# Nanobody design against a rhodanese-like domain

The target is a rhodanese-like domain-containing protein from Roseobacteraceae.

Target sequence: MLEFLEIFVGDGQGLLVDARMPDVYAAATLPGAVNLPAQTLRADNPYRDDLLTALGVRNGDHAGAFDLMFFGAGADDQDAPNALRSLLETGYPATKLKYYRGGMDNWRALGLTVAGKL

Starting nanobody, numbered sequentially along the chain: QVQLQESGGGLVQAGGSLRLSCAASEHTSRPLNEGWFRQAPGKEREFVAAIELFNGGTYYADSVKGRFTISRDNAKRTQYLQMSSLKPEDTAVYYCAADRNLRWSDLYTNYDYWGQGTQVTVSS

Predicted structure:
Amino acid sequence: MLEFLEIFVGDGQGLLVDARMPDVYAAATLPGAVNLPAQTLRADNPYRDDLLTALGVRNGDHAGAFDLMFFGAGADDQDAPNALRSLLETGYPATKLKYYRGGMDNWRALGLTVAGKL
Amino acid sequence: QVQLQESGGGLVQAGGSLRLSCAASEHTSRPLNEGWFRQAPGKEREFVAAIELFNGGTYYADSVKGRFTISRDNAKRTQYLQMSSLKPEDTAVYYCAADRNLRWSDLYTNYDYWGQGTQVTVSS
Repeated sequence: MLEFLEIFVGDGQGLLVDARMPDVYAAATLPGAVNLPAQTLRADNPYRDDLLTALGVRNGDHAGAFDLMFFGAGADDQDAPNALRSLLETGYPATKLKYYRGGMDNWRALGLTVAGKL
Repeated sequence: QVQLQESGGGLVQAGGSLRLSCAASEHTSRPLNEGWFRQAPGKEREFVAAIELFNGGTYYADSVKGRFTISRDNAKRTQYLQMSSLKPEDTAVYYCAADRNLRWSDLYTNYDYWGQGTQVTVSS
């Protein structure tokens, strides 16, 4: 897991994505993670197309889009699954989507370093 | 493309307050992030505060946390930096910035668009 995450993020083609709310993300997250709360990827968010553009989607073309690894609080949390579902609905390729099911709970249980402002 | 203009800088006594504004052109692409940086004479530019517009998240440098507040008026396309409890150490040229990046490290260093700067001087 740790070696894969270092390669995934370090190559510049992958984003580690925290699907939780901004306050929880800011307090503690995985090192190098960006925050895309699951609700921001829903169709009713006026910023969703702007987020897709930032992810590398161009005129509906996903060829240059980032590979994404989503996580949330833990295995029972729905934030990461909901974010993944929303992206699939936009046509984001399933081959570019990954899920770290263990999330923050598993990361902390392994005693690994977290990043955060608090 | 995006044109940013700061205002509200000036001279203020220690312990005082000042509100900086940064207006963006109405015809610019909508940013995802907006921020403030500052540079004192002889020092490197440093991060002050940022707001992620798409989720409402705010971030502050440790040196200003609790004293400065970043906010945004979407209708006016204007961001604000409310500065309180100002110290002589806050003296600097303050720059506003904006981008459409998602990476956290980019919030601290790597914005696409910058204002020209406004001087804030805090006298003792």

All structures and effects on binding described here are computed, not measured.

## Binder positions 54 and 102 and their neighbours

Step 1 mutates the starting nanobody with F54Y in CDR2 and W104I in CDR3. The predicted effect is positive, and this design becomes the parent. The start has no reliable placement on the target, but the mutant does. Its Y54 lies against target T40, Y47 and L51 and hydrogen-bonds to the backbone of target N35, while I104 makes no lasting contact. Tyrosine's added hydroxyl plausibly anchors the ring, though removing the bulky tryptophan may also help.

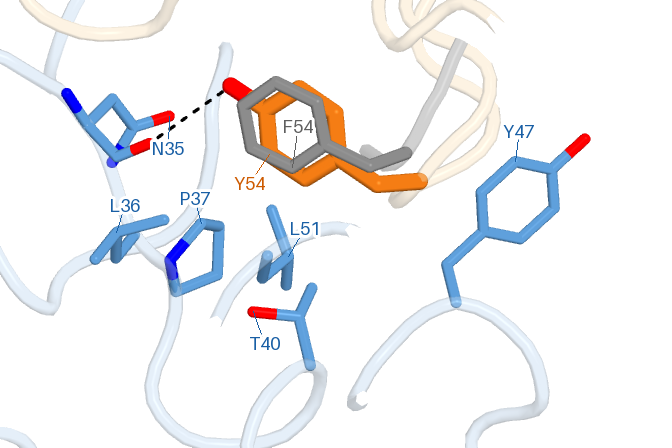
F54Y near target N35, T40, Y47 and L51, with the old side chain gray, the new one orange and target residues blue. Throughout, dashed lines are the polar contacts of just the one model drawn; some don't hold up in repeat predictions, and the text doesn't count them.

Step 2 tries Y54I with L102F, and the predicted effect is strongly negative. In the parent, binder L102 rests on target L36 and L55; the mutant cannot be placed with confidence. Isoleucine lacks the ring and hydroxyl of Y54, and phenylalanine may be too broad for the leucine's site. Either could be responsible.

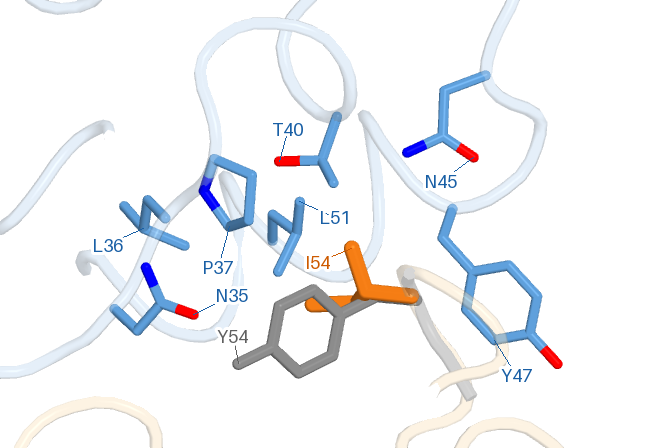
Y54I overlaid on the parent's pose, near target N35, T40, Y47 and L51.

Step 3, R30N with L102G, has a large negative predicted effect. The parent's R30, in CDR1, lies along target Y47 and forms a salt bridge with target D50. Asparagine is shorter and uncharged, and glycine leaves nothing to cover target L36 and L55, which may be why no dependable pose remains.

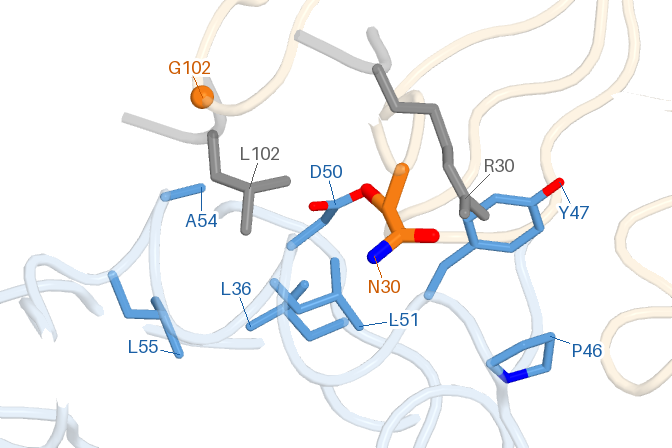
R30N and L102G with target L36, Y47, D50 and L55.

In step 4, N55D and L102I give a strongly negative prediction. Binder N55 had been touching target P22 and P37, but the binding mode is now unresolved. Aspartate brings a charge next to prolines that cannot compensate it. Isoleucine retains leucine's hydrophobicity but branches closer to the backbone, so it may fit differently.

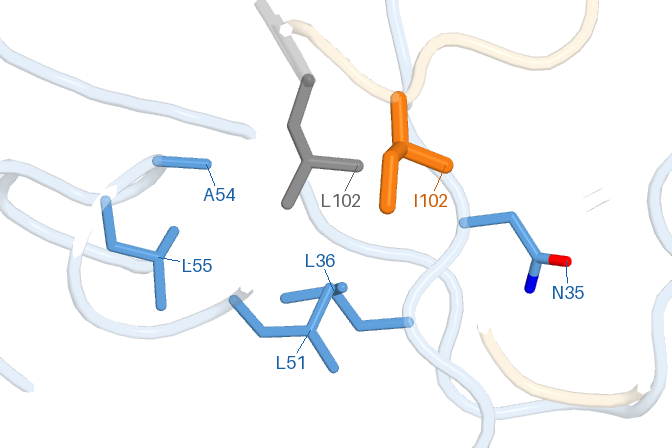
L102I superimposed on the parent's pose, beside target L36 and L55.

Step 5 pairs P31F with L102Y, for a sharply negative predicted effect. Binder P31 only grazes target Y47, so there is little contact to lose, although proline may help shape CDR1. Tyrosine at 102 asks a leucine-lined site to accept a larger, more polar group. The mutant's placement is too uncertain to tell these explanations apart.

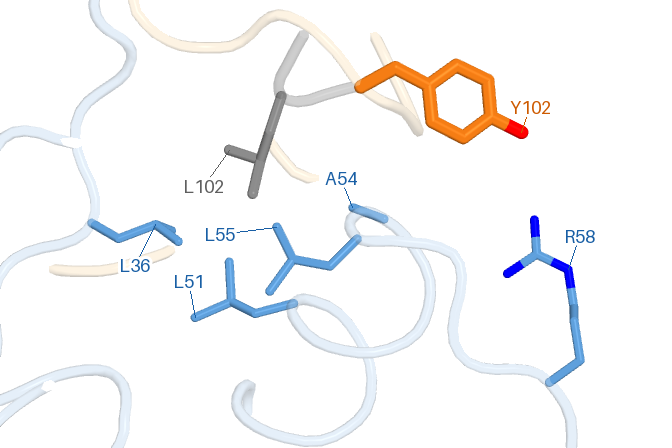
L102Y modelled onto the parent's pose, near target L36, L51 and L55.

## CDR2 and the other binding loops

Step 6 introduces N55M and Y59D. The predicted effect is heavily negative, with no credible complex. Methionine may be too long for the space by target P22 and P37. Aspartate replaces the ring that touches target A26 with a short, charged group that is poorly suited to a methyl side chain.

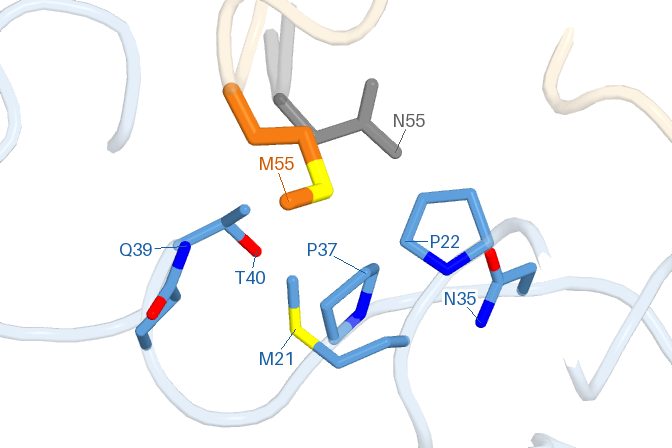
N55M among target P22, N35, P37 and T40.

For step 7, N55T with L107P, the predicted effect is negative. The nanobody still docks, and T55 meets target P22 and P37 as asparagine did. Neither leucine nor proline at binder position 107 holds a stable contact, but the adjacent Y108 loses touch with target L118. Proline may have bent CDR3, though the threonine's share in the result is unknown.

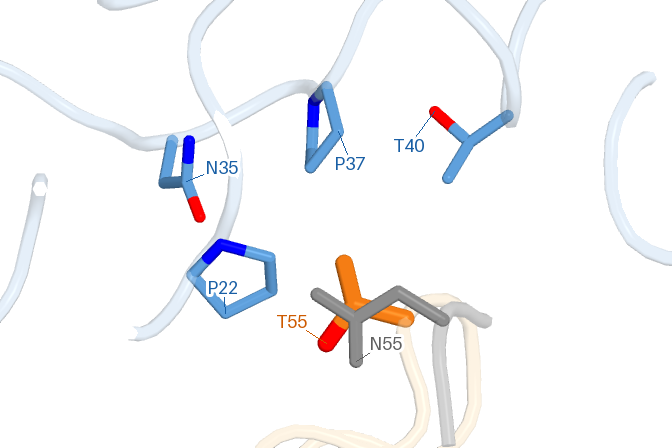
N55T beside target P22 and P37.

Step 8 combines R30G and L102I, and the prediction is strongly negative. Glycine can neither pair with target D50 nor cover target Y47, and isoleucine reshapes the side chain facing target L36 and L55. With both sites altered, the pose becomes unreliable.

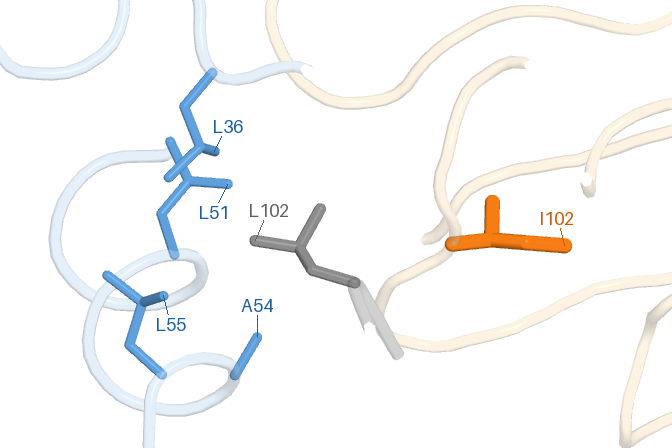
L102I placed on the parent's pose, with target L36, L51, A54 and L55.

Step 9 makes N55S and Y59F. The predicted effect is strongly positive, and both mutations pass into the new parent. Binder S55 keeps the contact with target P37 and gives up P22. Where Y59 reached only target A26, F59 also meets P22, Y25 and L118. Binder E52 now touches target N35, and a backbone hydrogen bond links binder Y54 with target N45. Without its hydroxyl, the ring at 59 probably settles more easily into this largely nonpolar patch, and the smaller serine may let CDR2 sit closer. The two contributions cannot be separated.

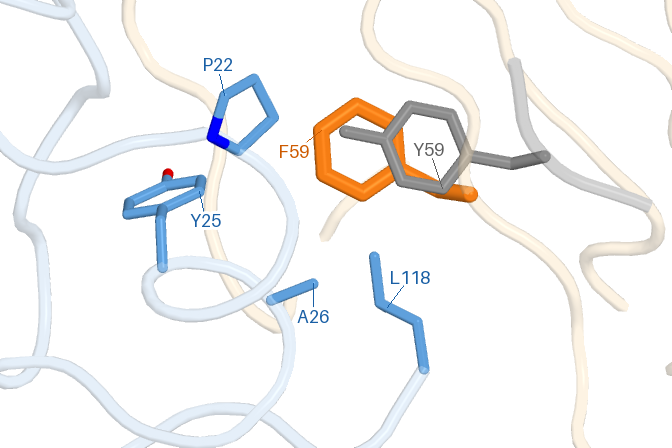
Y59F with target P22, Y25, A26 and L118.

## CDR3, the target's C-terminus and the central patch

Step 10 brings in R103E and L107D, with a positive predicted effect, and this mutant takes over as the parent. Binder R103 lay against target L15, whereas E103 touches target V34 and K117 and forms a salt bridge with the lysine. Binder I104 and D106 gain contact with target L118, while binder L102 leaves target L36. Charge complementarity with K117 is a likely reason for the gain. D107 has no persistent partner, but it could contribute through the loop's shape or overall charge.

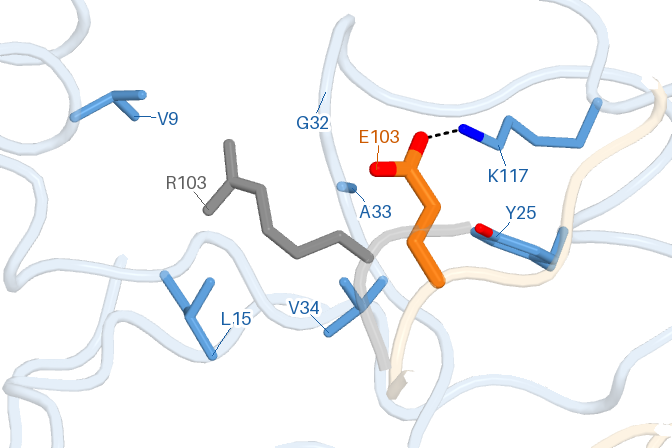
R103E near target L15, V34 and K117.

In step 11, R30S and Y54I have a strongly negative predicted effect. In this parent, binder R30 lies against target Y47 and D50, makes its salt bridge, and hydrogen-bonds to the backbone of target P46. Binder Y54 touches target L36 as well as T40, Y47 and L51, and still bonds to the N35 backbone. Serine and isoleucine are unlikely to reproduce these interactions, and no trustworthy pose emerges.

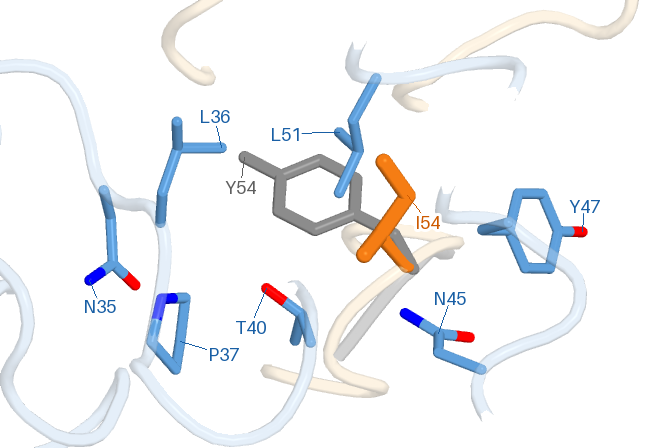
Y54I overlaid on the parent's pose, among target N35, L36, T40, Y47 and L51.

Step 12 tests P31A with L102I. The predicted effect is negative and large, and the docking is again uncertain. The parent's L102 now sits against target V34, A54 and L55, while its P31 merely brushes target Y47. Contacts alone do not explain so large a loss from such modest changes; the leucine's exact shape or the proline's rigidity may matter.

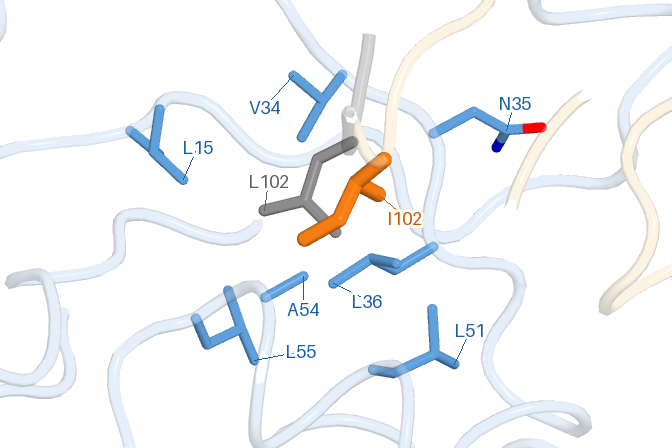
L102I superimposed on the parent's pose, near target V34, A54 and L55.

With L53K and D106V, step 13 comes out strongly negative in the prediction. Lysine puts a charge where binder L53 makes a hydrophobic contact with target Y47. Valine might seem a good partner for target L118, which D106 touches, but it removes an acid from the vicinity of target K117. Neither idea can be checked, as the mutant has no well-defined pose.

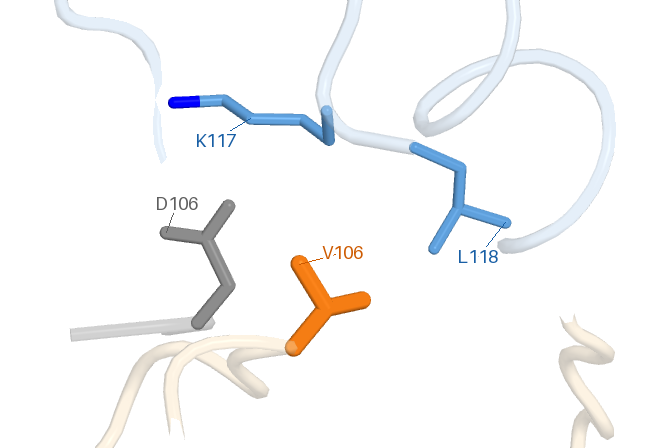
D106V next to target K117 and L118.

Step 14 applies R30G and L102I to the current parent, and the predicted effect is strongly negative, as in step 8. The arginine's links to target P46, Y47 and D50 are removed, and the fit against target V34, A54 and L55 is altered. The contacts gained in steps 9 and 10 appear insufficient to hold the nanobody in place.

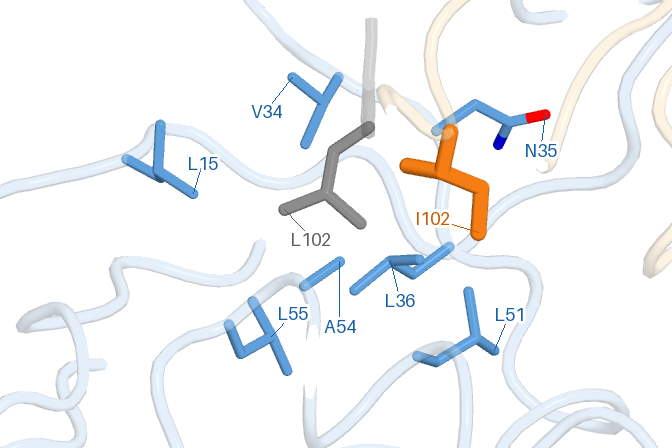
L102I modelled onto the parent's pose, with target V34, L36, A54 and L55.

Step 15 changes L53A and D106R, giving a large negative predicted effect and no convincing placement. Alanine is probably too short to cover target Y47, and arginine, at the position touching target L118, could repel the neighbouring K117. As in step 13, binder positions 53 and 106 change together, so their importance cannot be judged individually.

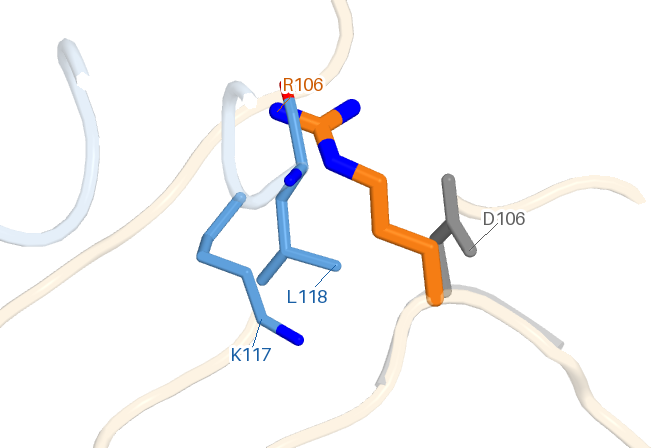
D106R placed on the parent's pose, beside target K117 and L118.

## The binder's aromatic contacts and CDR1

The mutations in step 16 are E52H and F59W, and their predicted effect is sharply negative. In the parent, E52 touches target N35, and F59 fits against target Y25, A26 and L118. Histidine changes both shape and charge, while tryptophan may overfill the phenylalanine's site. The resulting complex is poorly determined.

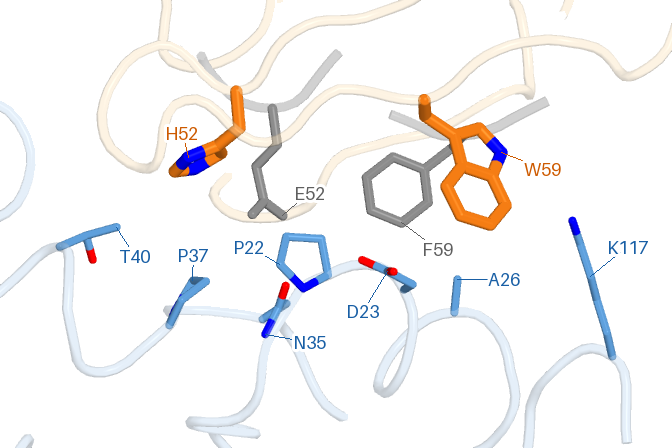
F59W and E52H near target P22, A26, N35 and K117.

Step 17, R30H with I104V, carries a strongly negative predicted effect. The mutant does keep a pose, with V104 still on target L118. Binder H30 touches target Y47 and D50 and hydrogen-bonds to D50, but the salt bridge and the bond to the P46 backbone are gone. CDR2 loosens too: binder Y54, S55 and F59 lose target L36, P37 and Y25, respectively. This suggests that arginine's reach and charge help seat the whole nanobody, although the smaller valine may play a part.

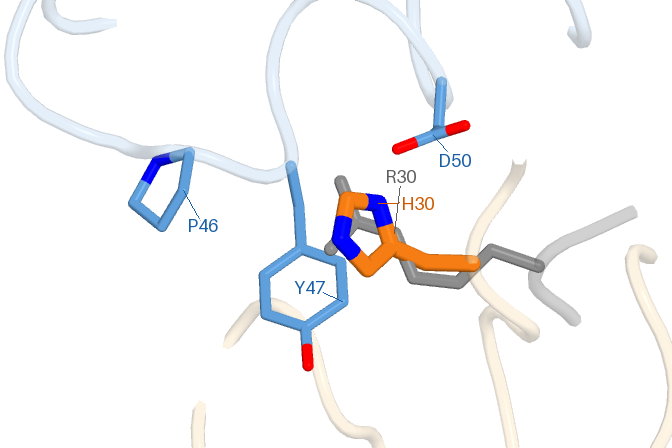
R30H with target P46, Y47 and D50.

Step 18 substitutes Y54W and L102Y. The prediction is strongly negative, and the nanobody has no settled position. Tryptophan lacks the hydroxyl that likely ties binder Y54 to the target N35 backbone, and tyrosine may crowd target V34, A54 and L55. Enlarging both side chains seems to exceed the space available.

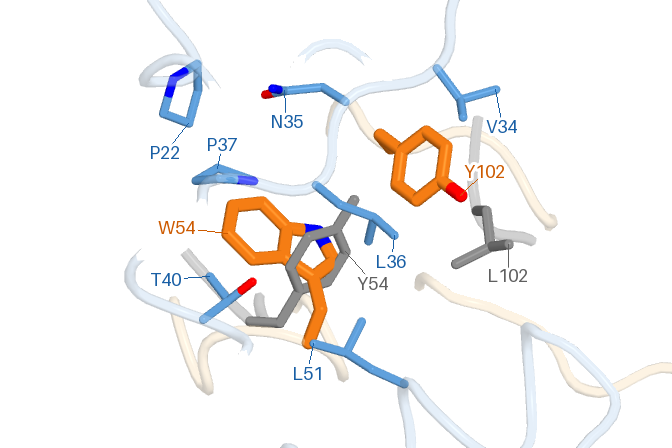
Y54W and L102Y among target V34, N35, L36, T40 and L51.

## The whole interface

The best design is the one from step 10, carrying F54Y, N55S, Y59F, R103E, W104I and L107D. Its modelled interface is confident, and its predicted binding is far better than the start's.

Final sequence: QVQLQESGGGLVQAGGSLRLSCAASEHTSRPLNEGWFRQAPGKEREFVAAIELYSGGTFYADSVKGRFTISRDNAKRTQYLQMSSLKPEDTAVYYCAADRNLEISDDYTNYDYWGQGTQVTVSS

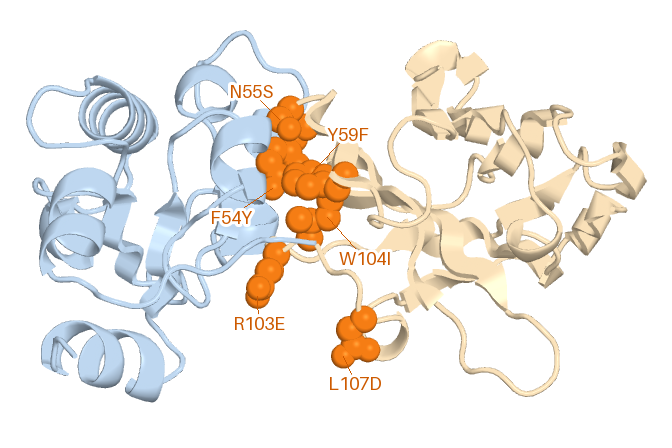
The final complex, with the target pale blue, the binder pale orange and side chains that differ from the start as orange spheres.

The predictions favor a closely fitted hydrophobic centre with a salt bridge on either side. Because mutations always come in pairs, the preferences at single positions are inferences.

At the centre, the target appears to want a tyrosine at binder position 54, covering target L36, T40, Y47 and L51 and bonding to the N35 backbone. Leucine suits binder position 102, against target V34, A54 and L55; every design that replaces it with glycine, isoleucine or an aromatic residue loses its pose. Binder L53 and L32 extend the packing, the former to target Y47 and the latter to D50 and L51.

On one side, target D50 and the P46 backbone favor a long, positive arginine at binder position 30. On the other, target K117 favors glutamate at binder position 103. Target L118 is surrounded by binder F47, F59, I104 and D106, with F59 also covering target Y25 and A26. A small serine at binder position 55 suits target P37, and binder E52 meets target N35.

The predictions argue against shortening or neutralizing binder R30, reshaping Y54 or L102, and putting an acid or a bulkier residue at 55 or 59. Replacing binder L53 and D106 together also fares badly, and proline calls for caution whether it is added at 107 or removed at 31.